Designing a minibinder against a bacterial rhodanese domain-containing protein

Target, a bacterial rhodanese domain-containing protein: MPQTITRGIKALLDEANAEIETLSAADAIEAAKRDDVVIIDIRDPREIEREGRIPGAFSCTRGMLEFWIDPQSPYAKPIFQQDKTFIFHCAGGLRSALAAKTAQDMGLKPVAHIGGGFAAWREAGGPIEAWAPKKKD

Starting binder: QSFESLSPEEQFDVIEEAYGRIRSILERILREGPNPEAARFKAEARETRLDPPAFFAMAERFARFLRRYLQ

Modelled complex:
């Protein structure tokens, strides 16, 4: 018999959405202009290459997030050791709600995420740049 | 190609893209002034994201609403 899942994705999303700040795309576009804001893009690099990215966003895939936040991790990233607001996004806002919840529970504050994600950002006319990974020689 | 023939990953992407666009449009309408019908669509879009048949039924009604709004 397969495992019994006792807390499903709806329950996790409901809990996250009740506890984290959700910005509209329009508000996120304005917030991104501030020097005390960091946009964190948790999408897979293939999504970013295909769709483009928010200029100045820091790429941190969901799978590495906790290891990059924690200063006691050997993988910690300096960007998370700053007194700033961290705004997470993914494609449509489901994955980033979970990421922002996790980050907030770890003590990364203040955090928010973009409601409707990159799709909402694009629809709202937010700036987008093309991106590709660096080639290896 | 029909939604049902897409892979699970493609189905997720379709819903995520549609939701983000619909949400952003509705937020723009609501910034221009009160609109009870737009507010109801925003709530329904959020509530149906994990129920594709219900979401697509909402999206069809949203398309008709949007055409009326833009006239």
């Amino acid at each position: 018999m397969p495992q019994t899942i006792t807390r499903g994705i709806k329950a996790l999303l409901d809990e996250a959405n009740a506890e984290i700040e959700t910005l509209s795309a329009a508000d996120a576009i304005e917030a991104a202009k501030r020097d005390d804001v960091v946009i964190i893009d948790i999408r897979d690099p293939r999504e970013i290459e295909r769709e483009g990215r928010i200029p100045g966003a820091f790429s941190c895939t969901r799978g590495m997030l906790e290891f990059w936040i924690d200063p006691q991790s050997p993988y910690a990233k300096p960007i998370f050791q700053q007194d700033k607001t961290f705004i997470f996004h993914c494609a449509g806002g489901l994955r980033s709600a979970l990421a922002a919840k996790t980050a907030q529970d770890m003590g990364l504050k203040p955090v928010a995420h973009i409601g409707g994600g990159f799709a909402a950002w694009r629809e709202a006319g937010g700036p987008i740049e093309a991106w590709a990974p660096k080639k290896k020689d | 190609q029909s939604f049902e023939s897409l892979s699970p990953e493609e189905q997720f992407d379709v819903i995520e893209e549609a939701y983000g666009r619909i949400r952003s449009i509705l937020e723009r309408i609501l910034r221009e002034g009160p609109n009870p019908e737009a507010a109801r669509f925003k709530a329904e879009a959020r509530e149906t994201r994990l129920d594709p048949p219900a979401f697509f039924a909402m999206a069809e009604r949203f398309a008709r609403f949007l055409r009326r709004y833009l006239q």

All structures and binding effects described here are computed predictions, not experimental measurements.

1. How does G20M affect the favourability of binding, relative to the starting binder as template? Result: it is predicted to go down. G20, in the binder's first helix, lightly brushes target G116, A119 and A120, and the mutant cannot be placed reliably on the target. Glycine has no side chain, so it probably allows a close approach that methionine obstructs.

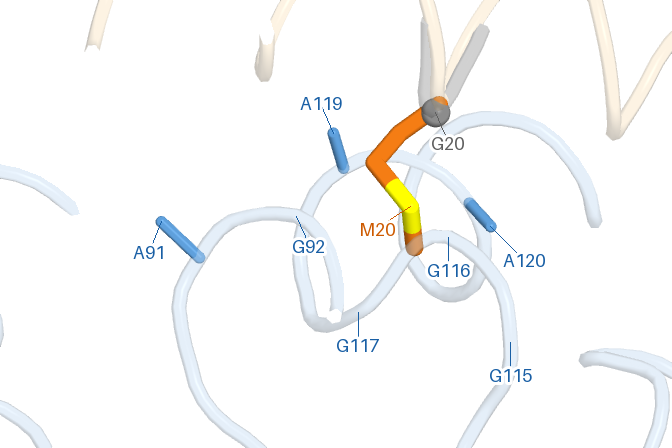
G20M overlaid on the template's pose near target G116, A119 and A120, with the old residue gray, the new one orange and the target blue. Only one of the repeated predictions is pictured each time, with dashes for its possible hydrogen bonds; the discussion ignores those that don't recur across predictions.

2. Would the E16F mutant bind less well than the template? Result: yes, less well, by prediction. Binder E16, in helix 1, hydrogen-bonds to the backbone of target G92 and rests against G92 and L94. With phenylalanine, no convincing complex forms. A bulky ring that cannot make that hydrogen bond seems a poor match for exposed backbone.

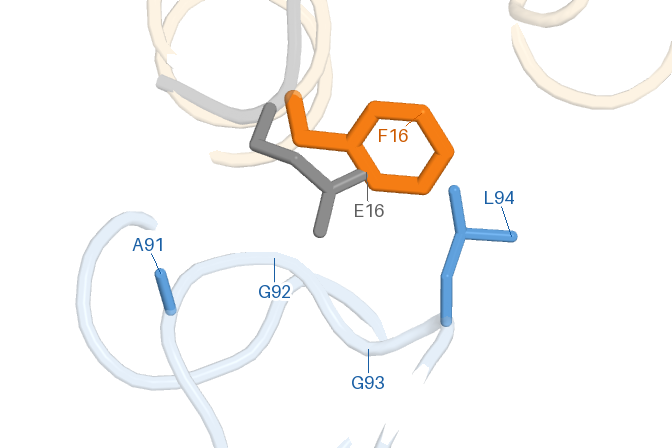
E16F overlaid on the template's pose, beside target A91, G92, G93 and L94.

3. Is binding enhanced by R23Q? Result: no, predicted binding is essentially unaltered, and the template stays. Binder R23, in helix 1, lies against target G115, whereas glutamine finds no lasting partner. The arginine's contact apparently contributes little.

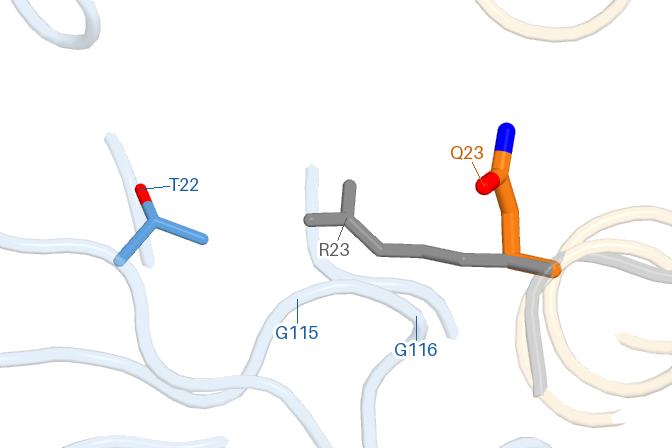
R23Q with target T22, G115 and G116.

4. Before E17V goes on an order sheet, does it hurt binding? Result: yes, modelled binding suffers. Binder E17, in helix 1, forms a salt bridge with target R122, and the mutant's placement is uncertain. Valine has no charge and its branched side chain suits helices poorly, and either could matter.

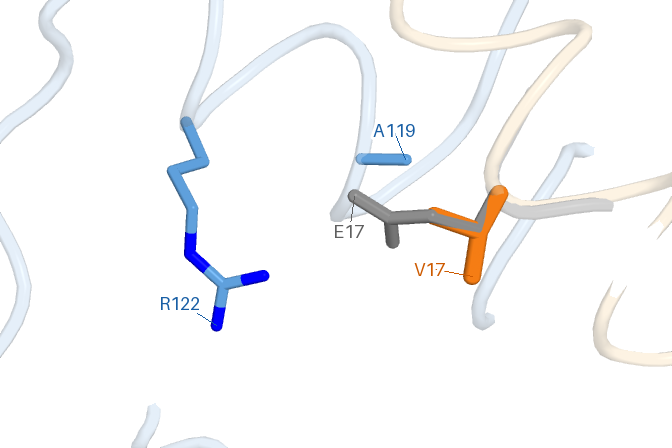
E17V overlaid on the template's pose, near target A119 and R122.

5. What does I25E do to the favourability of binding? Result: it goes down in the model. Binder I25, in helix 1, leans on target E123, while the mutant has no dependable bound arrangement. Setting one negative side chain beside another plausibly turns packing into repulsion.

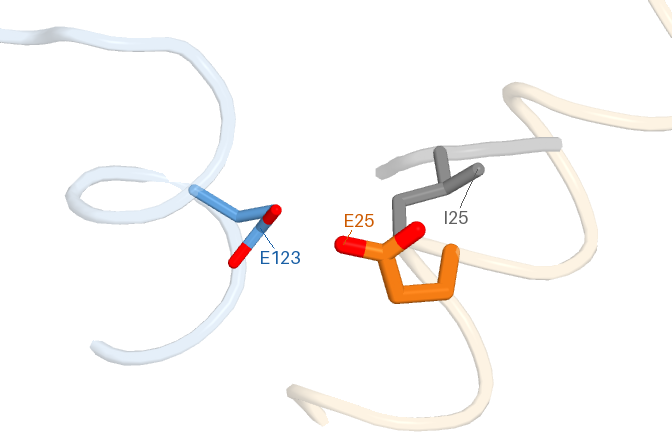
I25E beside target E123.

6. Would R31E bind less well than the template? Result: no, it is predicted to bind better, and this mutant becomes the template. Binder R31, in helix 1, hydrogen-bonds to target S24 and forms a salt bridge with target D27, whereas glutamate keeps no regular contact. These lost interactions do not explain the gain.

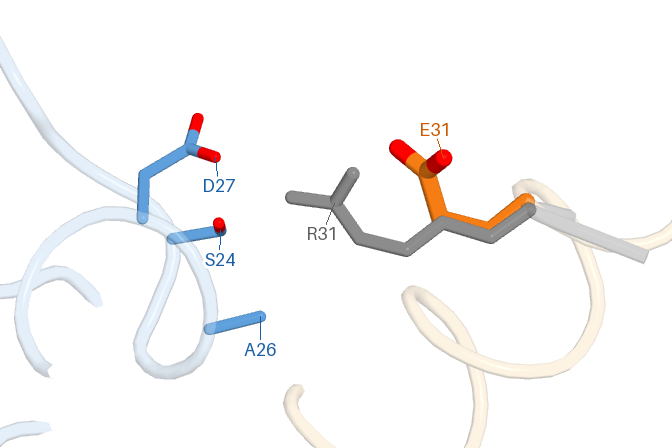
R31E with target S24, A26 and D27.

7. Does Y19A/R21K enhance binding? Result: no, predicted binding is greatly diminished. In helix 1, binder Y19 sits against target G116, and binder R21 lies near the similarly charged target R122. The mutant cannot be positioned with confidence. Lysine preserves the charge, making the missing ring a tempting explanation, but neither replacement is tested alone.

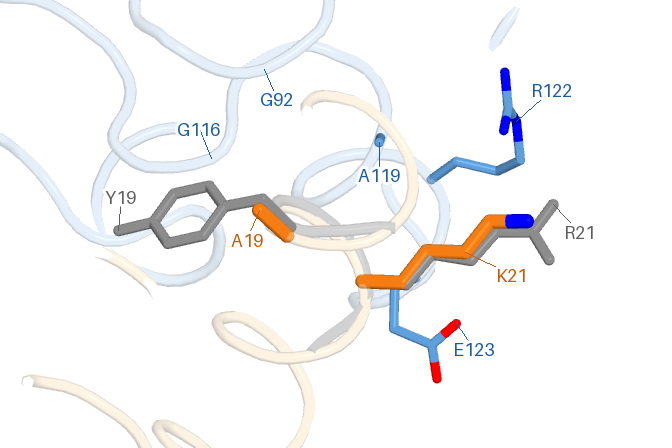
Y19A/R21K overlaid on the template's pose, near target G92, G116, R122 and E123.

8. Does S24G hurt binding? Result: no, it is computed to be essentially neutral, and the template is unchanged. Binder S24, in helix 1, hydrogen-bonds to the backbone of target A120 and presses on A120 and E123. Glycine only grazes them. Meanwhile binder R28 settles against target E123 and binder R21 no longer lies close to target R122, which may offset the loss.

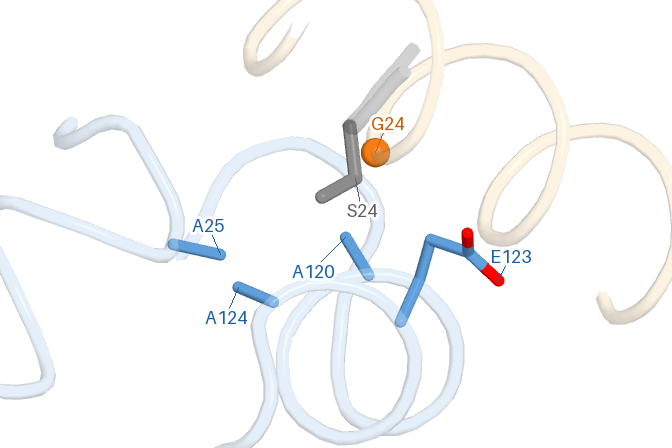
Binder S24G with target A120, E123 and A124.

9. How is the favourability of binding affected by S24T/L50A? Result: it is predicted to fall sharply. Binder S24 meets target A120 and E123, while L50, in a binder loop, lightly touches target I9, L13 and L94. No trustworthy complex emerges for the mutant. Threonine's extra methyl may crowd the target helix, or alanine may give up useful hydrophobic contact, but the effects cannot be separated.

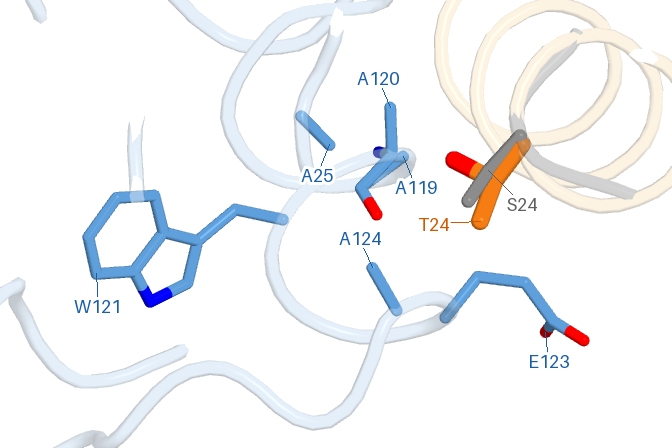
Binder S24T overlaid on the template's pose, near target A120, E123 and A124.

10. Would E16Q bind less well than the template? Result: yes, weaker binding is expected. Binder E16 now hydrogen-bonds to the backbone of both target G92 and L94, and the glutamine mutant has no clear binding position. Since both phenylalanine and the similarly sized glutamine lose ground, the site probably favors a negative carboxylate, a strong acceptor for backbone NH groups.

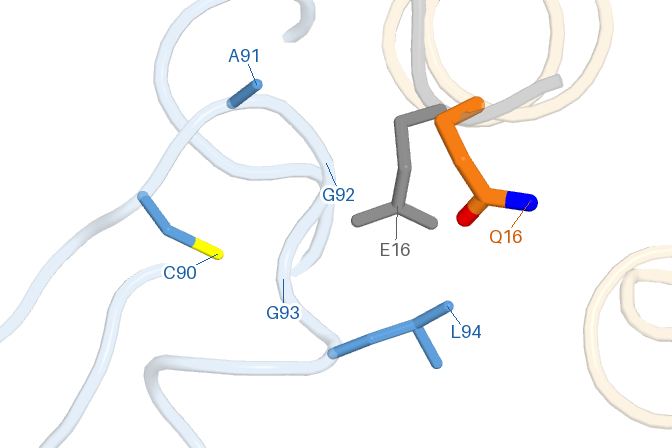
E16Q beside target C90 through L94.

11. Is binding enhanced by I25E now that the template carries R31E? Result: no, it is greatly diminished in the prediction. Binder I25 still rests on target E123, and the mutant again lacks a reliable fit. A loss in both backgrounds supports the idea that a negative charge is unwelcome here.

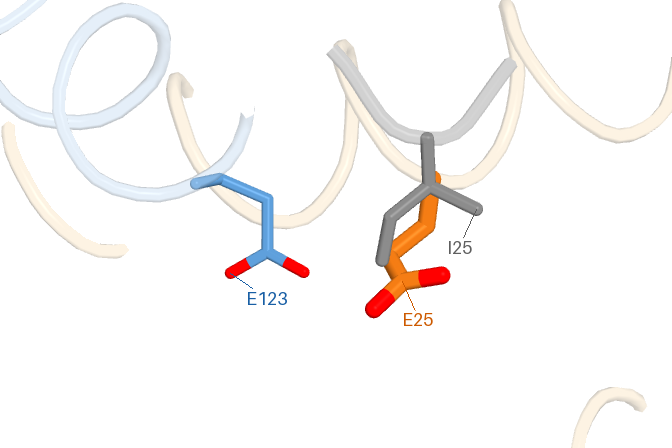
I25E next to target E123.

12. Before ordering E27Y, should we expect it to hurt binding? Result: yes, predicted binding suffers badly. Binder E27, in helix 1, lies against target S24, and the mutant's placement is unresolved. The tyrosine ring may be too bulky for this small polar neighbor.

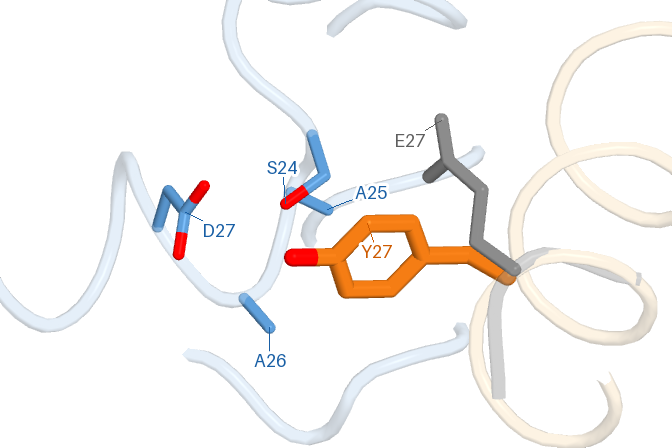
E27Y overlaid on the template's pose, beside target S24 through D27.

13. How does R49S change the favourability of binding? Result: it is computed to go down. From helix 2, binder R49 hydrogen-bonds to the backbone of target G92 and lies along L94, whereas serine only skims L94. Binder E16 gains contacts with target A91 and R95, but binder Y19 leaves target G116 and binder S24 loses its hydrogen bond. Serine seems too short to stand in for arginine.

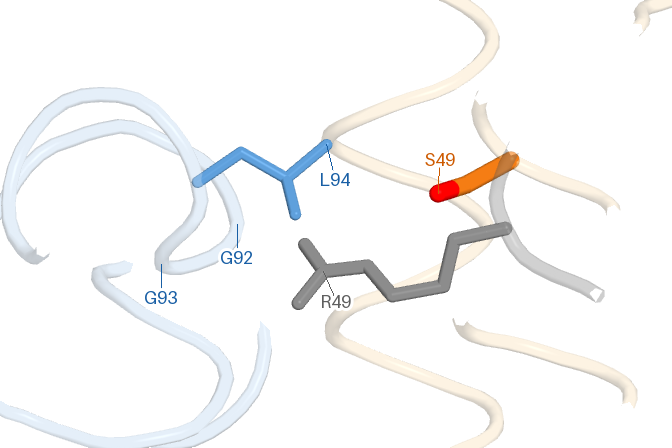
R49S with target G92, G93 and L94.

14. Would R23Y bind less well than the template? Result: no, it binds better in the model, and the replacement joins R31E in the template. Where binder R23 meets only target G115, tyrosine covers both G115 and G116. Glycines leave their backbone exposed, which likely makes a good surface for a flat ring, something the earlier glutamine does not offer.

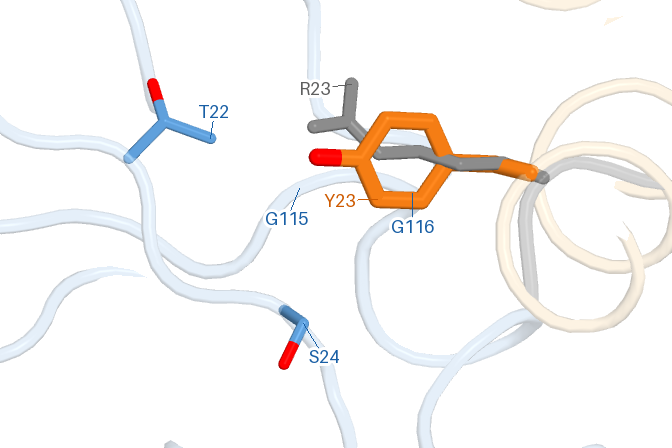
R23Y with target T22, S24, G115 and G116.

15. Is binding enhanced by Y23S/R49I? Result: no, it is predicted to be diminished. Binder S23 trades the ring's packing for a faint touch on target G116. Binder I49 keeps contact with target L94 but loses the hydrogen bond to G92. Elsewhere, binder F12 and Y19 lose packing, and E16 shifts its backbone bonding from target G92 to L94 and R95. Either replacement could be responsible.

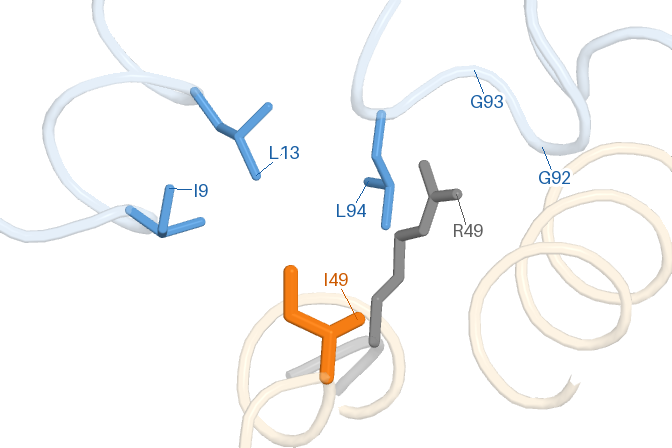
R49I with target I9, L13, G92 and L94.

16. Does R21E hurt binding? Result: yes, modelled binding suffers greatly. The replacement removes the like-charge pairing of binder R21 with target R122. The new glutamate sits against target E123, which also gains a hydrogen bond from binder S24. These contacts do not readily explain the loss, though repulsion between the two glutamates is possible.

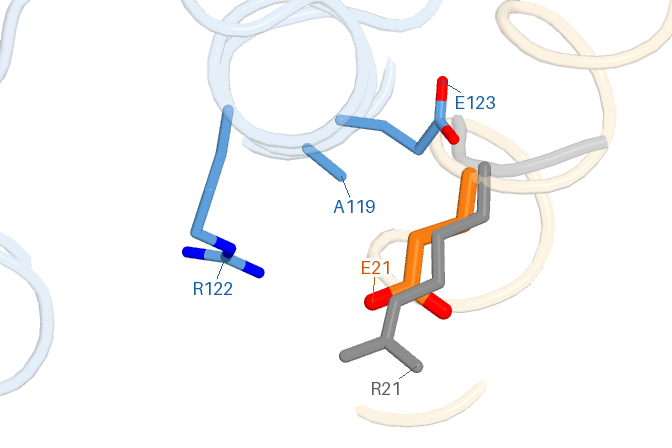
R21E with target A119, R122 and E123.

17. What happens to the favourability of binding with E17P? Result: it drops steeply in the prediction. Binder E17's salt bridge to target R122 gives way to glancing contact with A91 and A119. Binder E16 loses its bond to target G92, gains one to L94 and approaches the negative E47, while binder Y19 and S24 lose contacts too. Proline lacks a backbone NH, so it probably distorts helix 1 as well as removing the charge.

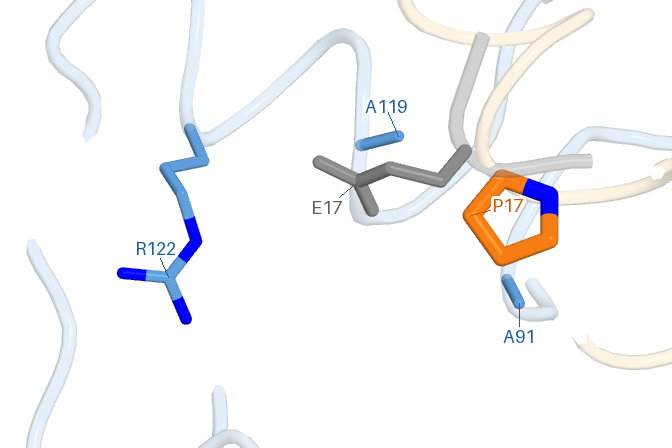
E17P with target A91, A119 and R122.

18. Would D13L/S24G bind less well than the template? Result: no, it is predicted to bind far better, and both replacements are kept. Binder D13, in helix 1, forms a salt bridge with target R50 but lies near the negative E47, whereas leucine simply rests against E47. Binder G24 gives up serine's hydrogen bond and only brushes target A120 and E123. Binder E16 moves its backbone bonding from target G92 to L94 and R95, while binder E17 and Y19 part from target R122 and G116, respectively. S24G alone is neutral on an earlier template, which points toward relief of repulsion by D13L, although the two may cooperate.

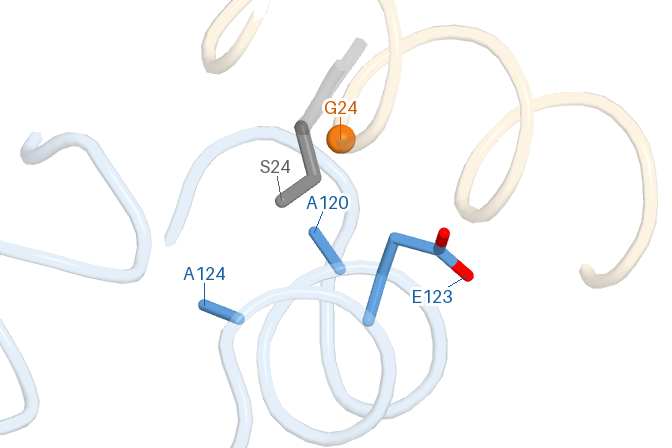
Binder S24G beside target A120, E123 and A124.

The best design overall is D13L/R23Y/S24G/R31E, with a confidently modelled interface and far better predicted binding than the start.

Final binder: QSFESLSPEEQFLVIEEAYGRIYGILERILEEGPNPEAARFKAEARETRLDPPAFFAMAERFARFLRRYLQ

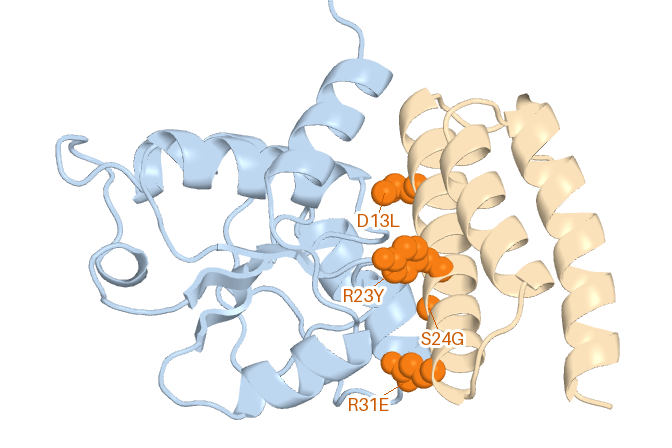
The final complex, with the target pale blue, the binder pale orange and the side chains that differ from the start as orange spheres.

Against this target, the predictions favor a binder helix anchored by glutamate at position 16. In the final model, it hydrogen-bonds to the backbone of target G93, L94 and R95 and forms a salt bridge with R95. Binder F12, Y19 and R49 gather around target L94, with arginine preferred over serine at 49. Binder L50 rests on target I9, K10 and L13, and binder R46 pairs with target D14, though neither is tested alone.

Along helix 1, the predictions favor glycine at 20, tyrosine at 23 over target G115 and G116, and leucine at 13 together with glycine at 24. They also favor keeping binder E17, which ends up paired with target R50, along with binder R21, I25 and E27. Glutamate is preferred at 31, for reasons the contacts leave open. The changes to avoid are added bulk at binder positions 20 and 27, loss of the carboxylate at 16, valine or proline at 17, and negative charge at 21 or 25, beside target E123.